# Mutational analysis of a minibinder against a DUF2087 protein

The target is a DUF2087 domain-containing protein from Actinomycetes: MTSDKDFKKLVRARMLQTGENYTTARAALRADSAAAAAFWDKTVATFLRDDRLPHLPAKRRARVVVLIELLDLFNPGVVYSEREVSQLLAQVHDDFASLRRELVDYGLLQRADGHYQVAAQFPTPGPAVAPEIPRGAAQRFTEVTRG

The starting design is an 82-residue minibinder: SLASIPPGSPRYREVRDRMEIKAKADLEKAKALLAAGDKKNLPQIKIILNSIVAFLQESEEVRAEYLQIYSIAIFRFRRRAR

Computed backbone of the complex, before any changes:
């Protein structure tokens, strides 16, 4: 969550970049934050129905949203076997093996020697992936994995 | 802590057995809080469950029940809080 001091820094940085006055830059940043939140909420409402994920989103930006939201199935302090991960994911999605692979591929679950654990921090996206990461993903990852 | 006790000693079994009794009691407490249906209990349920984590490798029975209770609590309270 952005503090008031941090938010003012973002507004002034935008002013420098765009030439907007403070009021205009502030309104634009608030609109951007609201749009990002609306995208997140709409994606969750669309794809996570009745505590299930009937279909994994085809578009990467939406897929990252649902994958992060599913991390609350896991306790970050627990190291899981593959069977245990699969049993948890099967409660929400029929193709749990594919869902497990996606969680590992995006670095949200860490896999070593047949065991799985929630990543300690949101993974830094590579250049090819970075444009497809929804705004606020790192913050939401922290919120979901703290409980 | 079991980590400081030789695994083959009588003390190891004694401490492990006491930890298992406590873990099972804690699981019953977490289940009771879950059954009460008050979503405000979710933080306390998580505190109780986290206190058991270090013991999960010592008992498959405790581990299985832990995972079930954790999953039910998340599905019942976090997703329905909207």
């Amino acid at each position: 969550m952005t503090s008031d001091k941090d938010f003012k820094k973002l507004v002034r940085a935008r002013m420098l970049q765009t030439g907007e006055n403070y009021t205009t830059a502030r309104a634009a940043l608030r609109a951007d934050s609201a749009a990002a939140a609306a995208f997140w909420d709409k994606t969750v409402a669309t794809f996570l129905r009745d505590d299930r994920l009937p279909h994994l989103p085809a578009k990467r930006r939406a897929r990252v949203v649902v994958l992060i939201e599913l991390l609350d199935l896991f306790n970050p302090g627990v190291v899981y076997s593959e069977r245990e991960v699969s049993q948890l994911l099967a409660q929400v999605h029929d193709d749990f093996a594919s869902l497990r692979r996606e969680l590992v591929d995006y670095g949200l679950l860490q896999r070593a020697d047949g065991h799985y654990q929630v990543a300690a921090q949101f993974p830094t996206p590579g250049p090819a992936v970075a444009p497809e990461i929804p705004r606020g993903a790192a913050q939401r990852f922290t919120e979901v994995t703290r409980g | 802590s079991l980590a400081s006790i030789p695994p083959g000693s009588p003390r190891y079994r004694e401490v492990r057995d006491r930890m298992e009794i406590k873990a099972k009691a804690d699981l019953e407490k977490a289940k009771a809080l879950l059954a009460a249906g008050d979503k405000k209990n979710l933080p306390q349920i998580k505190i109780i469950l986290n206190s058991i984590v270090a013991f999960l490798q010592e008992s498959e029975e405790v581990r299985a029940e832990y995972l079930q209770i954790y999953s039910i609590a998340i599905f019942r309270f976090r997703r329905r809080a909207r």

The site centres on target residues Glu69 to Val92, two helical segments joined by a loop, with Asp51 nearby. It combines acidic side chains (Asp51, Glu69, Asp72, Glu84) with nonpolar and aromatic ones (Leu73, Phe74, Val78, Tyr80, Leu88, Val92). The binder lays helix 3 across this surface, while helix 2 reaches the target's connecting loop and terminal Gly147.

All structures and outcomes here come from prediction, not measurement. Each candidate is made from and compared with the reference, the best design so far, which is initially the starting design. Mutations always refer to the binder.

## 1. Lys46Arg + Arg63Gly + Tyr70Phe + Arg80Tyr

When Lys46Arg + Arg63Gly + Tyr70Phe + Arg80Tyr is introduced, predicted binding is greatly weakened. In the reference, binder Arg63 forms a salt bridge with target Glu84 and a hydrogen bond to the target's Val79 backbone, while binder Arg80 pairs with target Asp51. Neither replacement carries the charge, which may matter, but the candidate has no reliable pose to inspect.

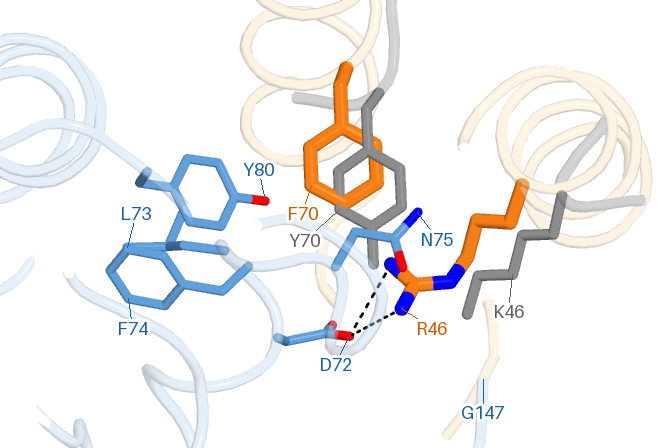
Tyr70Phe and Lys46Arg near target Phe74, Asn75 and Gly147, with old side chains gray, new ones orange and target residues blue. Throughout, dashed lines are the polar contacts of just the one model drawn; some don't hold up in repeat predictions, and the text doesn't count them.

## 2. Gln57Lys + Arg78Lys

For Gln57Lys + Arg78Lys, the prediction is that binding stays about level. Binder Arg78 rests against target Asp72, close to the like-charged target Arg140; lysine makes a salt bridge with Asp72 instead. This apparently better pairing brings no clear gain, and binder position 57 makes no steady contact either way.

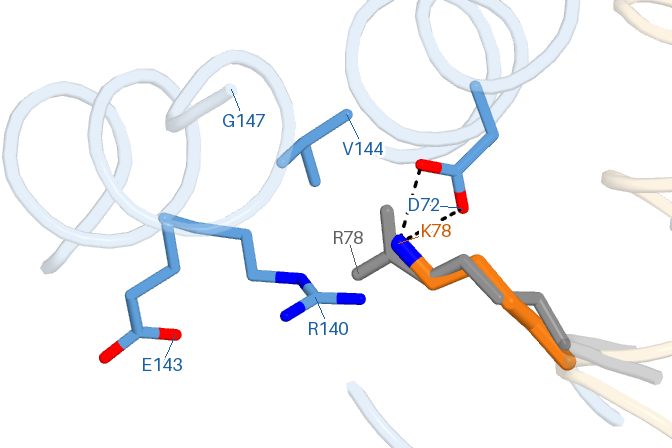
Arg78Lys with target Asp72, Arg140 and Glu143.

## 3. Asn50His + Arg79Tyr

Relative to the reference, Asn50His + Arg79Tyr is predicted to bind worse. Histidine only grazes target Asn75, where asparagine made a hydrogen bond. Tyrosine lies against target Leu48 and Asp51, giving up arginine's salt bridge to target Asp72 and its bond to the Glu69 backbone. Either mutation could be responsible.

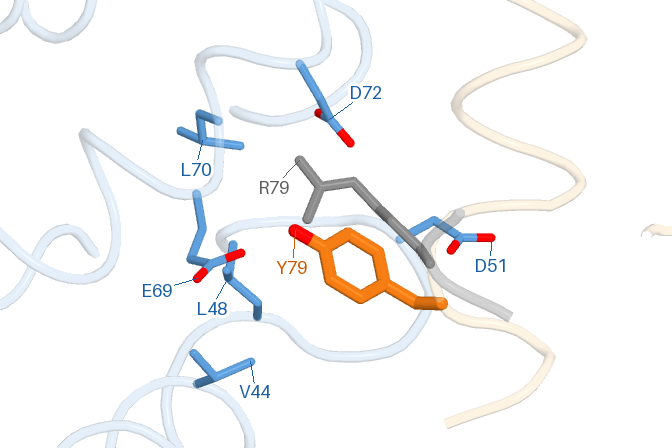
Arg79Tyr with target Leu48, Asp51, Glu69 and Asp72.

## 4. Ser9Thr + Lys39Pro + Leu67Lys + Ile74Thr

Introducing Ser9Thr + Lys39Pro + Leu67Lys + Ile74Thr sharply weakens modelled binding. The new contacts look favorable: binder Lys67 pairs with target Glu84, and binder Thr74 bonds to the target's Asp72 backbone. However, helix 2 loses its hydrogen bond to target Asn75 and its contact with Val78. Proline, which lacks a backbone NH, may disturb that helix from outside the interface.

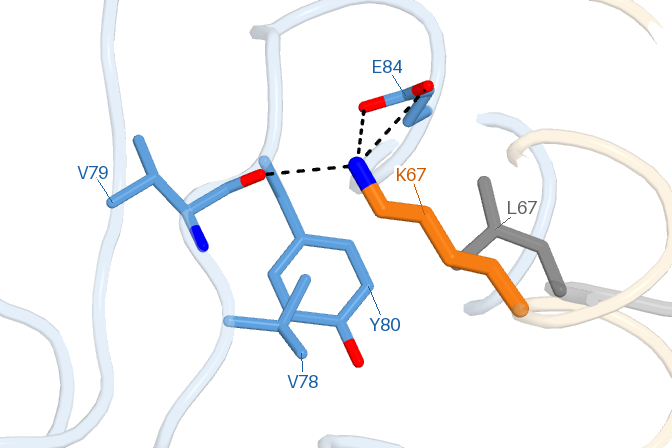
Leu67Lys with target Val78, Val79, Tyr80 and Glu84.

## 5. Lys46Gly + Arg63Phe + Arg78Ala + Arg82Lys

For Lys46Gly + Arg63Phe + Arg78Ala + Arg82Lys, computed binding is far down, and the binder's placement is uncertain. Phenylalanine cannot reproduce arginine's polar bonds to target Val79 and Glu84, and glycine may loosen helix 2, but these effects cannot be separated.

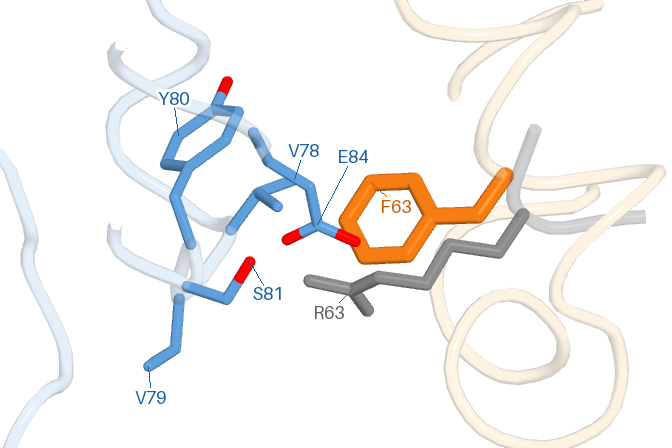
Arg63Phe with target Val79, Tyr80 and Glu84.

## 6. Arg63Ala + Phe75His

Compared with the reference, Arg63Ala + Phe75His is expected to bind far worse, and no dependable complex emerges. Alanine removes the charge facing target Glu84. Binder Phe75 sits against target Asp51, Leu73 and Val92, a partly hydrophobic patch that may suit the smaller, more polar histidine poorly.

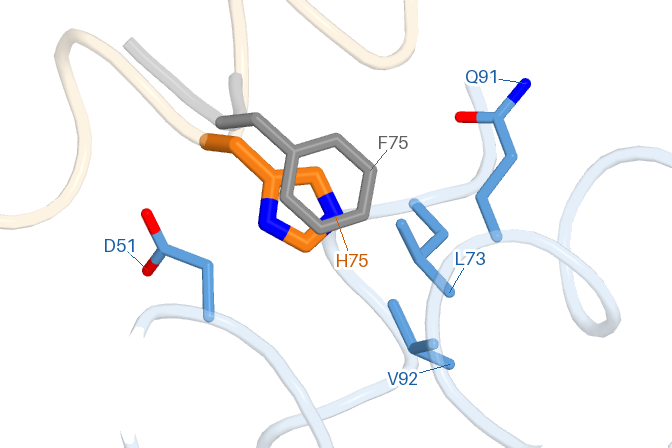
Phe75His with target Asp51, Leu73 and Val92.

## 7. Leu56Ile + Arg63Asp + Arg80Met

When Leu56Ile + Arg63Asp + Arg80Met enters the reference, predicted binding falls steeply, leaving the pose unresolved. Aspartate would put a negative charge near target Glu84, and methionine cannot form a salt bridge with target Asp51. Binder Leu56 only brushes target Val78, so it has little contact to lose.

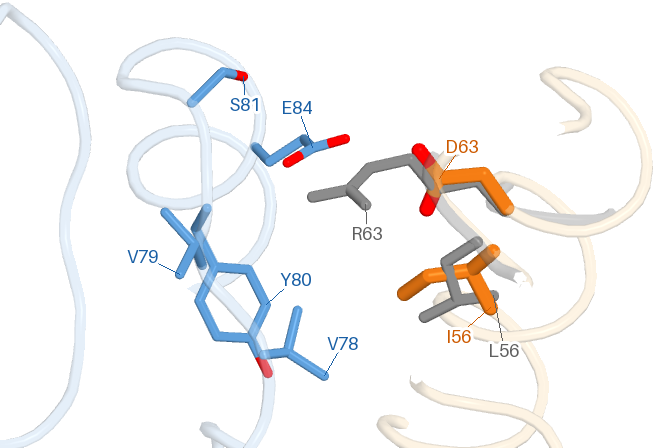
Arg63Asp and Leu56Ile, overlaid on the reference pose, with target Val78, Val79 and Glu84.

## 8. Asn50Gln + Leu67Ala + Tyr70Leu

The prediction for Asn50Gln + Leu67Ala + Tyr70Leu is a large drop in binding, without a trustworthy pose. In the reference, binder Leu67 covers target Tyr80 and Glu84, and binder Tyr70 covers target Phe74 and Asn75. Smaller side chains plausibly leave gaps here, while the longer glutamine may misplace the hydrogen bond to target Asn75.

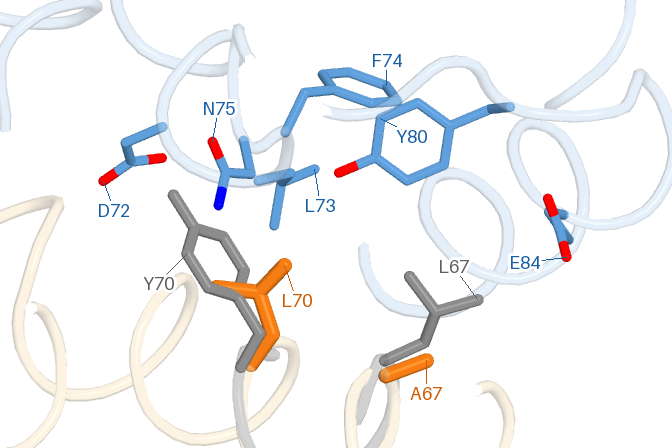
Tyr70Leu and Leu67Ala, overlaid on the reference pose, with target Phe74, Asn75, Tyr80 and Glu84.

## 9. Tyr66Arg + Arg79Ile + Arg80Lys

Relative to the reference, Tyr66Arg + Arg79Ile + Arg80Lys is predicted to bind much worse. The original side chains make polar bonds to target Asn75, Asp72 and Asp51, respectively. Isoleucine cannot keep its predecessor's salt bridge, although lysine might. With no well-defined complex, the cause remains open.

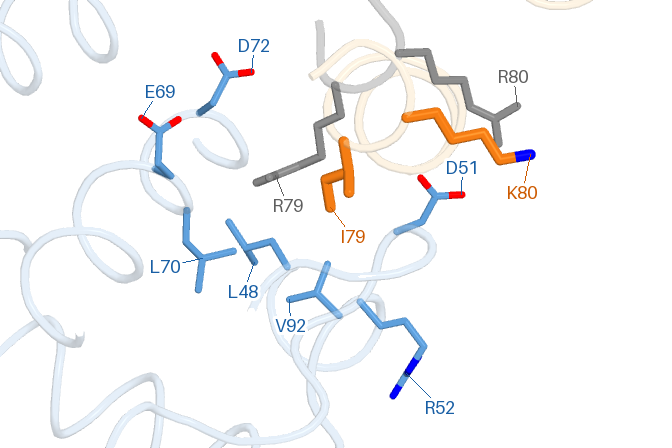
Arg79Ile and Arg80Lys with target Asp51, Glu69 and Asp72.

## 10. Tyr66Glu + Arg79Gln

Introducing Tyr66Glu + Arg79Gln leaves predicted binding essentially unchanged. Both new side chains merely skim the target, losing the bonds to its Asn75, Glu69 and Asp72. Meanwhile, binder Leu67 reaches target Val78, and binder Arg82 pairs with target Glu69, though near target Arg140. The lost bonds appear dispensable or compensated.

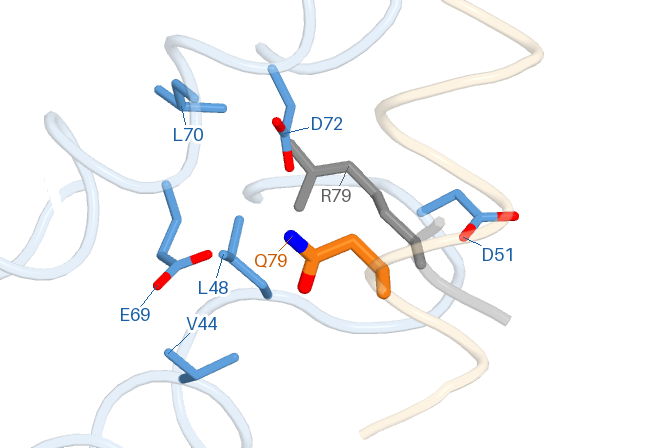
Arg79Gln with target Val44, Leu48, Asp51 and Glu69.

## 11. Tyr66Phe + Arg82Lys

For Tyr66Phe + Arg82Lys, computed binding is up, and this candidate replaces the starting design as the reference. Without its hydroxyl, the ring trades a hydrogen bond to target Asn75 for close contact with Asn75 and Val78. Binder Tyr70 now bonds to target Asn75, and binder Phe75 reaches target Leu48, although binder Arg79 loses its polar bonds. Better ring packing is a plausible cause, since binder position 82 has no steady contact, but neither mutation is tested alone.

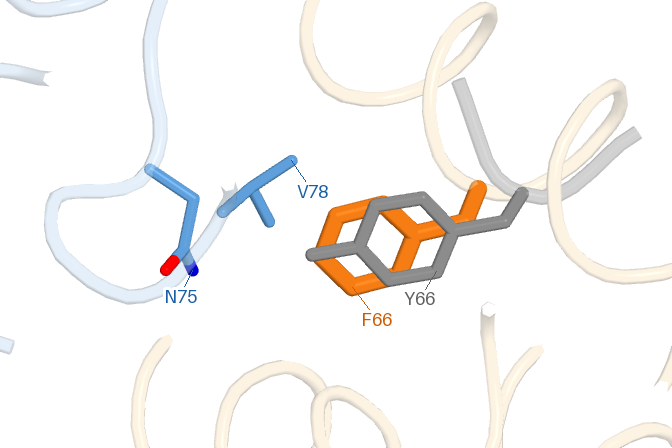
Tyr66Phe with target Asn75 and Val78.

## 12. Arg63Asn + Phe75Tyr + Arg76Lys

Against the new reference, Arg63Asn + Phe75Tyr + Arg76Lys is expected to bind far worse and cannot be placed reliably. Neutral asparagine forfeits the salt bridge to target Glu84, and tyrosine may push a hydroxyl among target Leu48, Leu70 and Leu73. Lysine retains the charge with which binder Arg76 engages target Asp51.

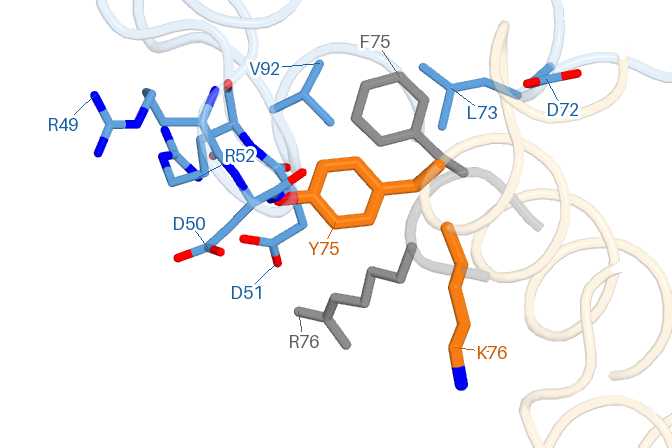
Phe75Tyr and Arg76Lys, overlaid on the reference pose, with target Asp51, Asp72 and Leu73.

## 13. Val62Ala + Ser71Tyr + Ile72Lys + Arg80Leu

When Val62Ala + Ser71Tyr + Ile72Lys + Arg80Leu is introduced, modelled binding is severely weakened, with no convincing pose. Binder Ser71 fits against target Leu88 and bonds to target Gln91, so a bulky tyrosine may crowd the interface. Binder Ile72 and, marginally, Arg80 touch target Asp51, and their replacement may also contribute.

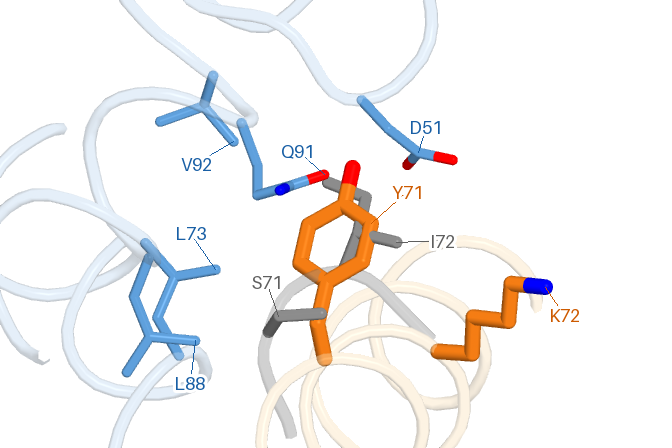
Ser71Tyr and Ile72Lys with target Asp51, Leu88 and Gln91.

## 14. Leu67Ile + Ile74Thr + Lys82Arg

The prediction for Leu67Ile + Ile74Thr + Lys82Arg is stronger binding, and all three mutations are carried forward. Isoleucine keeps leucine's contacts with target Tyr80 and Glu84 and adds Leu88. Threonine stays against target Asp72 and hydrogen-bonds to its backbone, while binder Gln68 gains a bond to target Gln91. The restored binder Arg82 has no steady partner. Ile74Thr also occurs in candidate 4, suggesting that its companions caused the loss there.

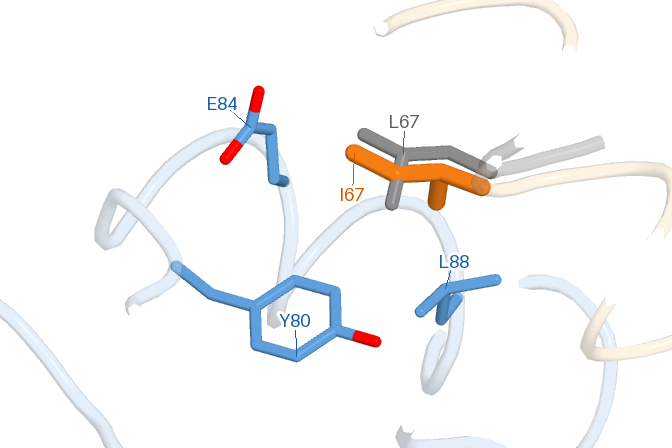
Leu67Ile with target Tyr80, Glu84 and Leu88.

## 15. Val62Ser + Gln68Glu + Thr74Leu

Relative to the reference, Val62Ser + Gln68Glu + Thr74Leu is predicted to bind worse. Glutamate loses the hydrogen bond to target Gln91, and leucine, lacking a hydroxyl, loses the bond and contact with target Asp72. Binder position 62 stays off the interface. The result suggests that these recently gained bonds are useful, without distinguishing between them.

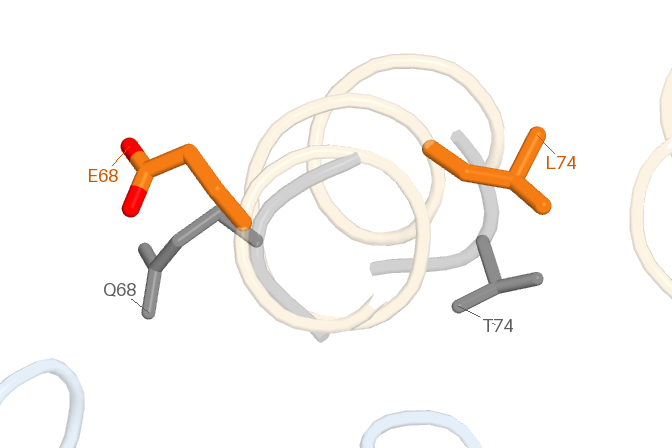
Thr74Leu and Gln68Glu, with the reference binder overlaid on the new pose and no target residue near enough to draw.

## 16. Lys46His + Arg76Glu

Introducing Lys46His + Arg76Glu leaves computed binding about the same, so the reference stands. Histidine still touches target Gly147 but no longer bonds to its backbone. Glutamate gives up a bond to target Gln91 and sits near the like-charged target Asp51. The contacts do not explain why these changes are tolerated.

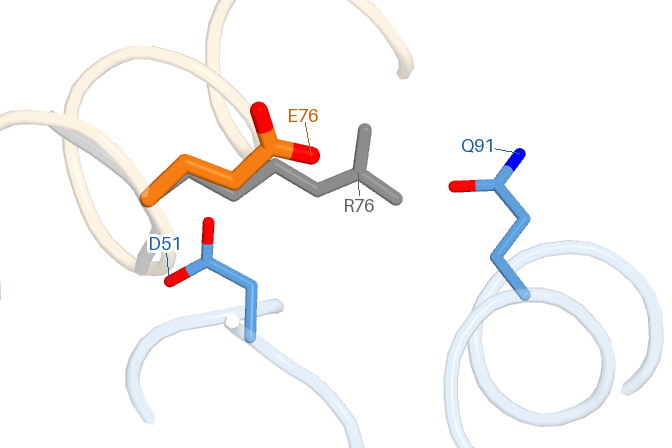
Arg76Glu with target Asp51 and Gln91.

## 17. Lys46Glu + Gln68Arg + Arg76Glu + Arg78Ile

For Lys46Glu + Gln68Arg + Arg76Glu + Arg78Ile, predicted binding is far down. The mutated positions lose their hydrogen bonds to target Gly147 and Gln91 and the salt bridge to target Asp72. Binder Phe75 also slips away from target Leu70 and Asp72. Reduced positive charge facing an acidic site may compound these losses.

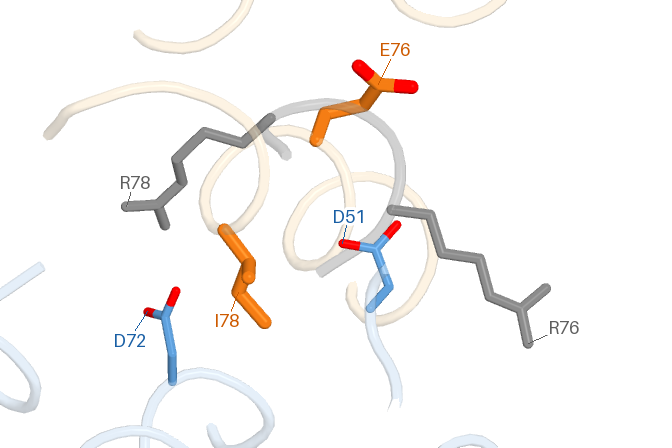
Arg78Ile and Arg76Glu near target Asp51 and Asp72, with the reference binder overlaid on the new pose.

## 18. Val53Ile + Phe66Asn + Ile72Thr + Arg78Gly

Compared with the reference, Val53Ile + Phe66Asn + Ile72Thr + Arg78Gly is predicted to bind better, and all four mutations are kept. The larger binder Ile53 covers target Gly77 as well as Val78. Binder Asn66 gives up the ring's contacts, Thr72 has no steady partner, and Gly78 drops the salt bridge to target Asp72. Elsewhere, binder Ser71 meets target Leu88 and bonds to the target's Leu73 backbone, and binder Arg82 pairs with target Glu69. A resettling of helix 3 may outweigh the losses, though no single mutation can be credited.

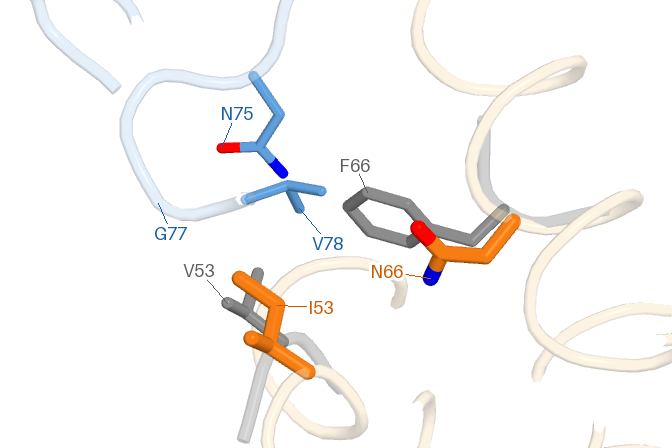
Val53Ile and Phe66Asn with target Asn75, Gly77 and Val78.

## The final design and the target's preferences

Candidate 18 is the best design overall: SLASIPPGSPRYREVRDRMEIKAKADLEKAKALLAAGDKKNLPQIKIILNSIIAFLQESEEVRAENIQIYSTATFRFGRRAR

It differs from the start by Val53Ile + Tyr66Asn + Leu67Ile + Ile72Thr + Ile74Thr + Arg78Gly. Its predicted binding is far better than the start's, and its interface is modelled with confidence.

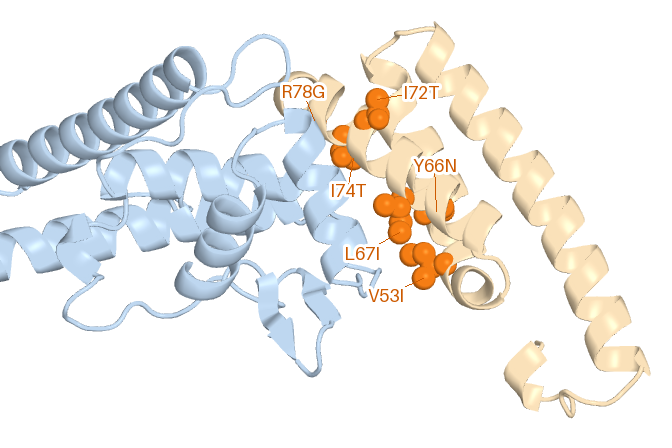
The final complex, with the target pale blue, the binder pale orange and side chains that differ from the start as orange spheres.

The predictions favor nonpolar and aromatic side chains at the centre of the site: binder Ile53 on target Gly77 and Val78, binder Ile67 on target Tyr80 and Leu88, binder Tyr70 on target Phe74 and Asn75, and binder Phe75 on target Leu70, Leu73 and Val92. Between them, the small hydroxyl-bearing binder residues Ser71 and Thr74 bond to the target backbone. Around them, the amides of binder Asn50 and Gln68 engage target Asn75 and Gln91, binder Arg63 pairs with target Glu84, and binder Arg82 with target Glu69 and Asp72. Binder positions 66 and 78 accept quite different side chains in some combinations.

The predictions disfavor replacing binder Arg63, Tyr70 or Phe75, since every candidate that does so lacks a reliable pose. The same holds for binder Arg80, although it is not among the final contacts. They also argue against bulk at binder position 71, alanine or lysine at 67, leucine at 74, proline in helix 2 and a large loss of positive charge. Because mutations always come in groups, each of these preferences remains an inference.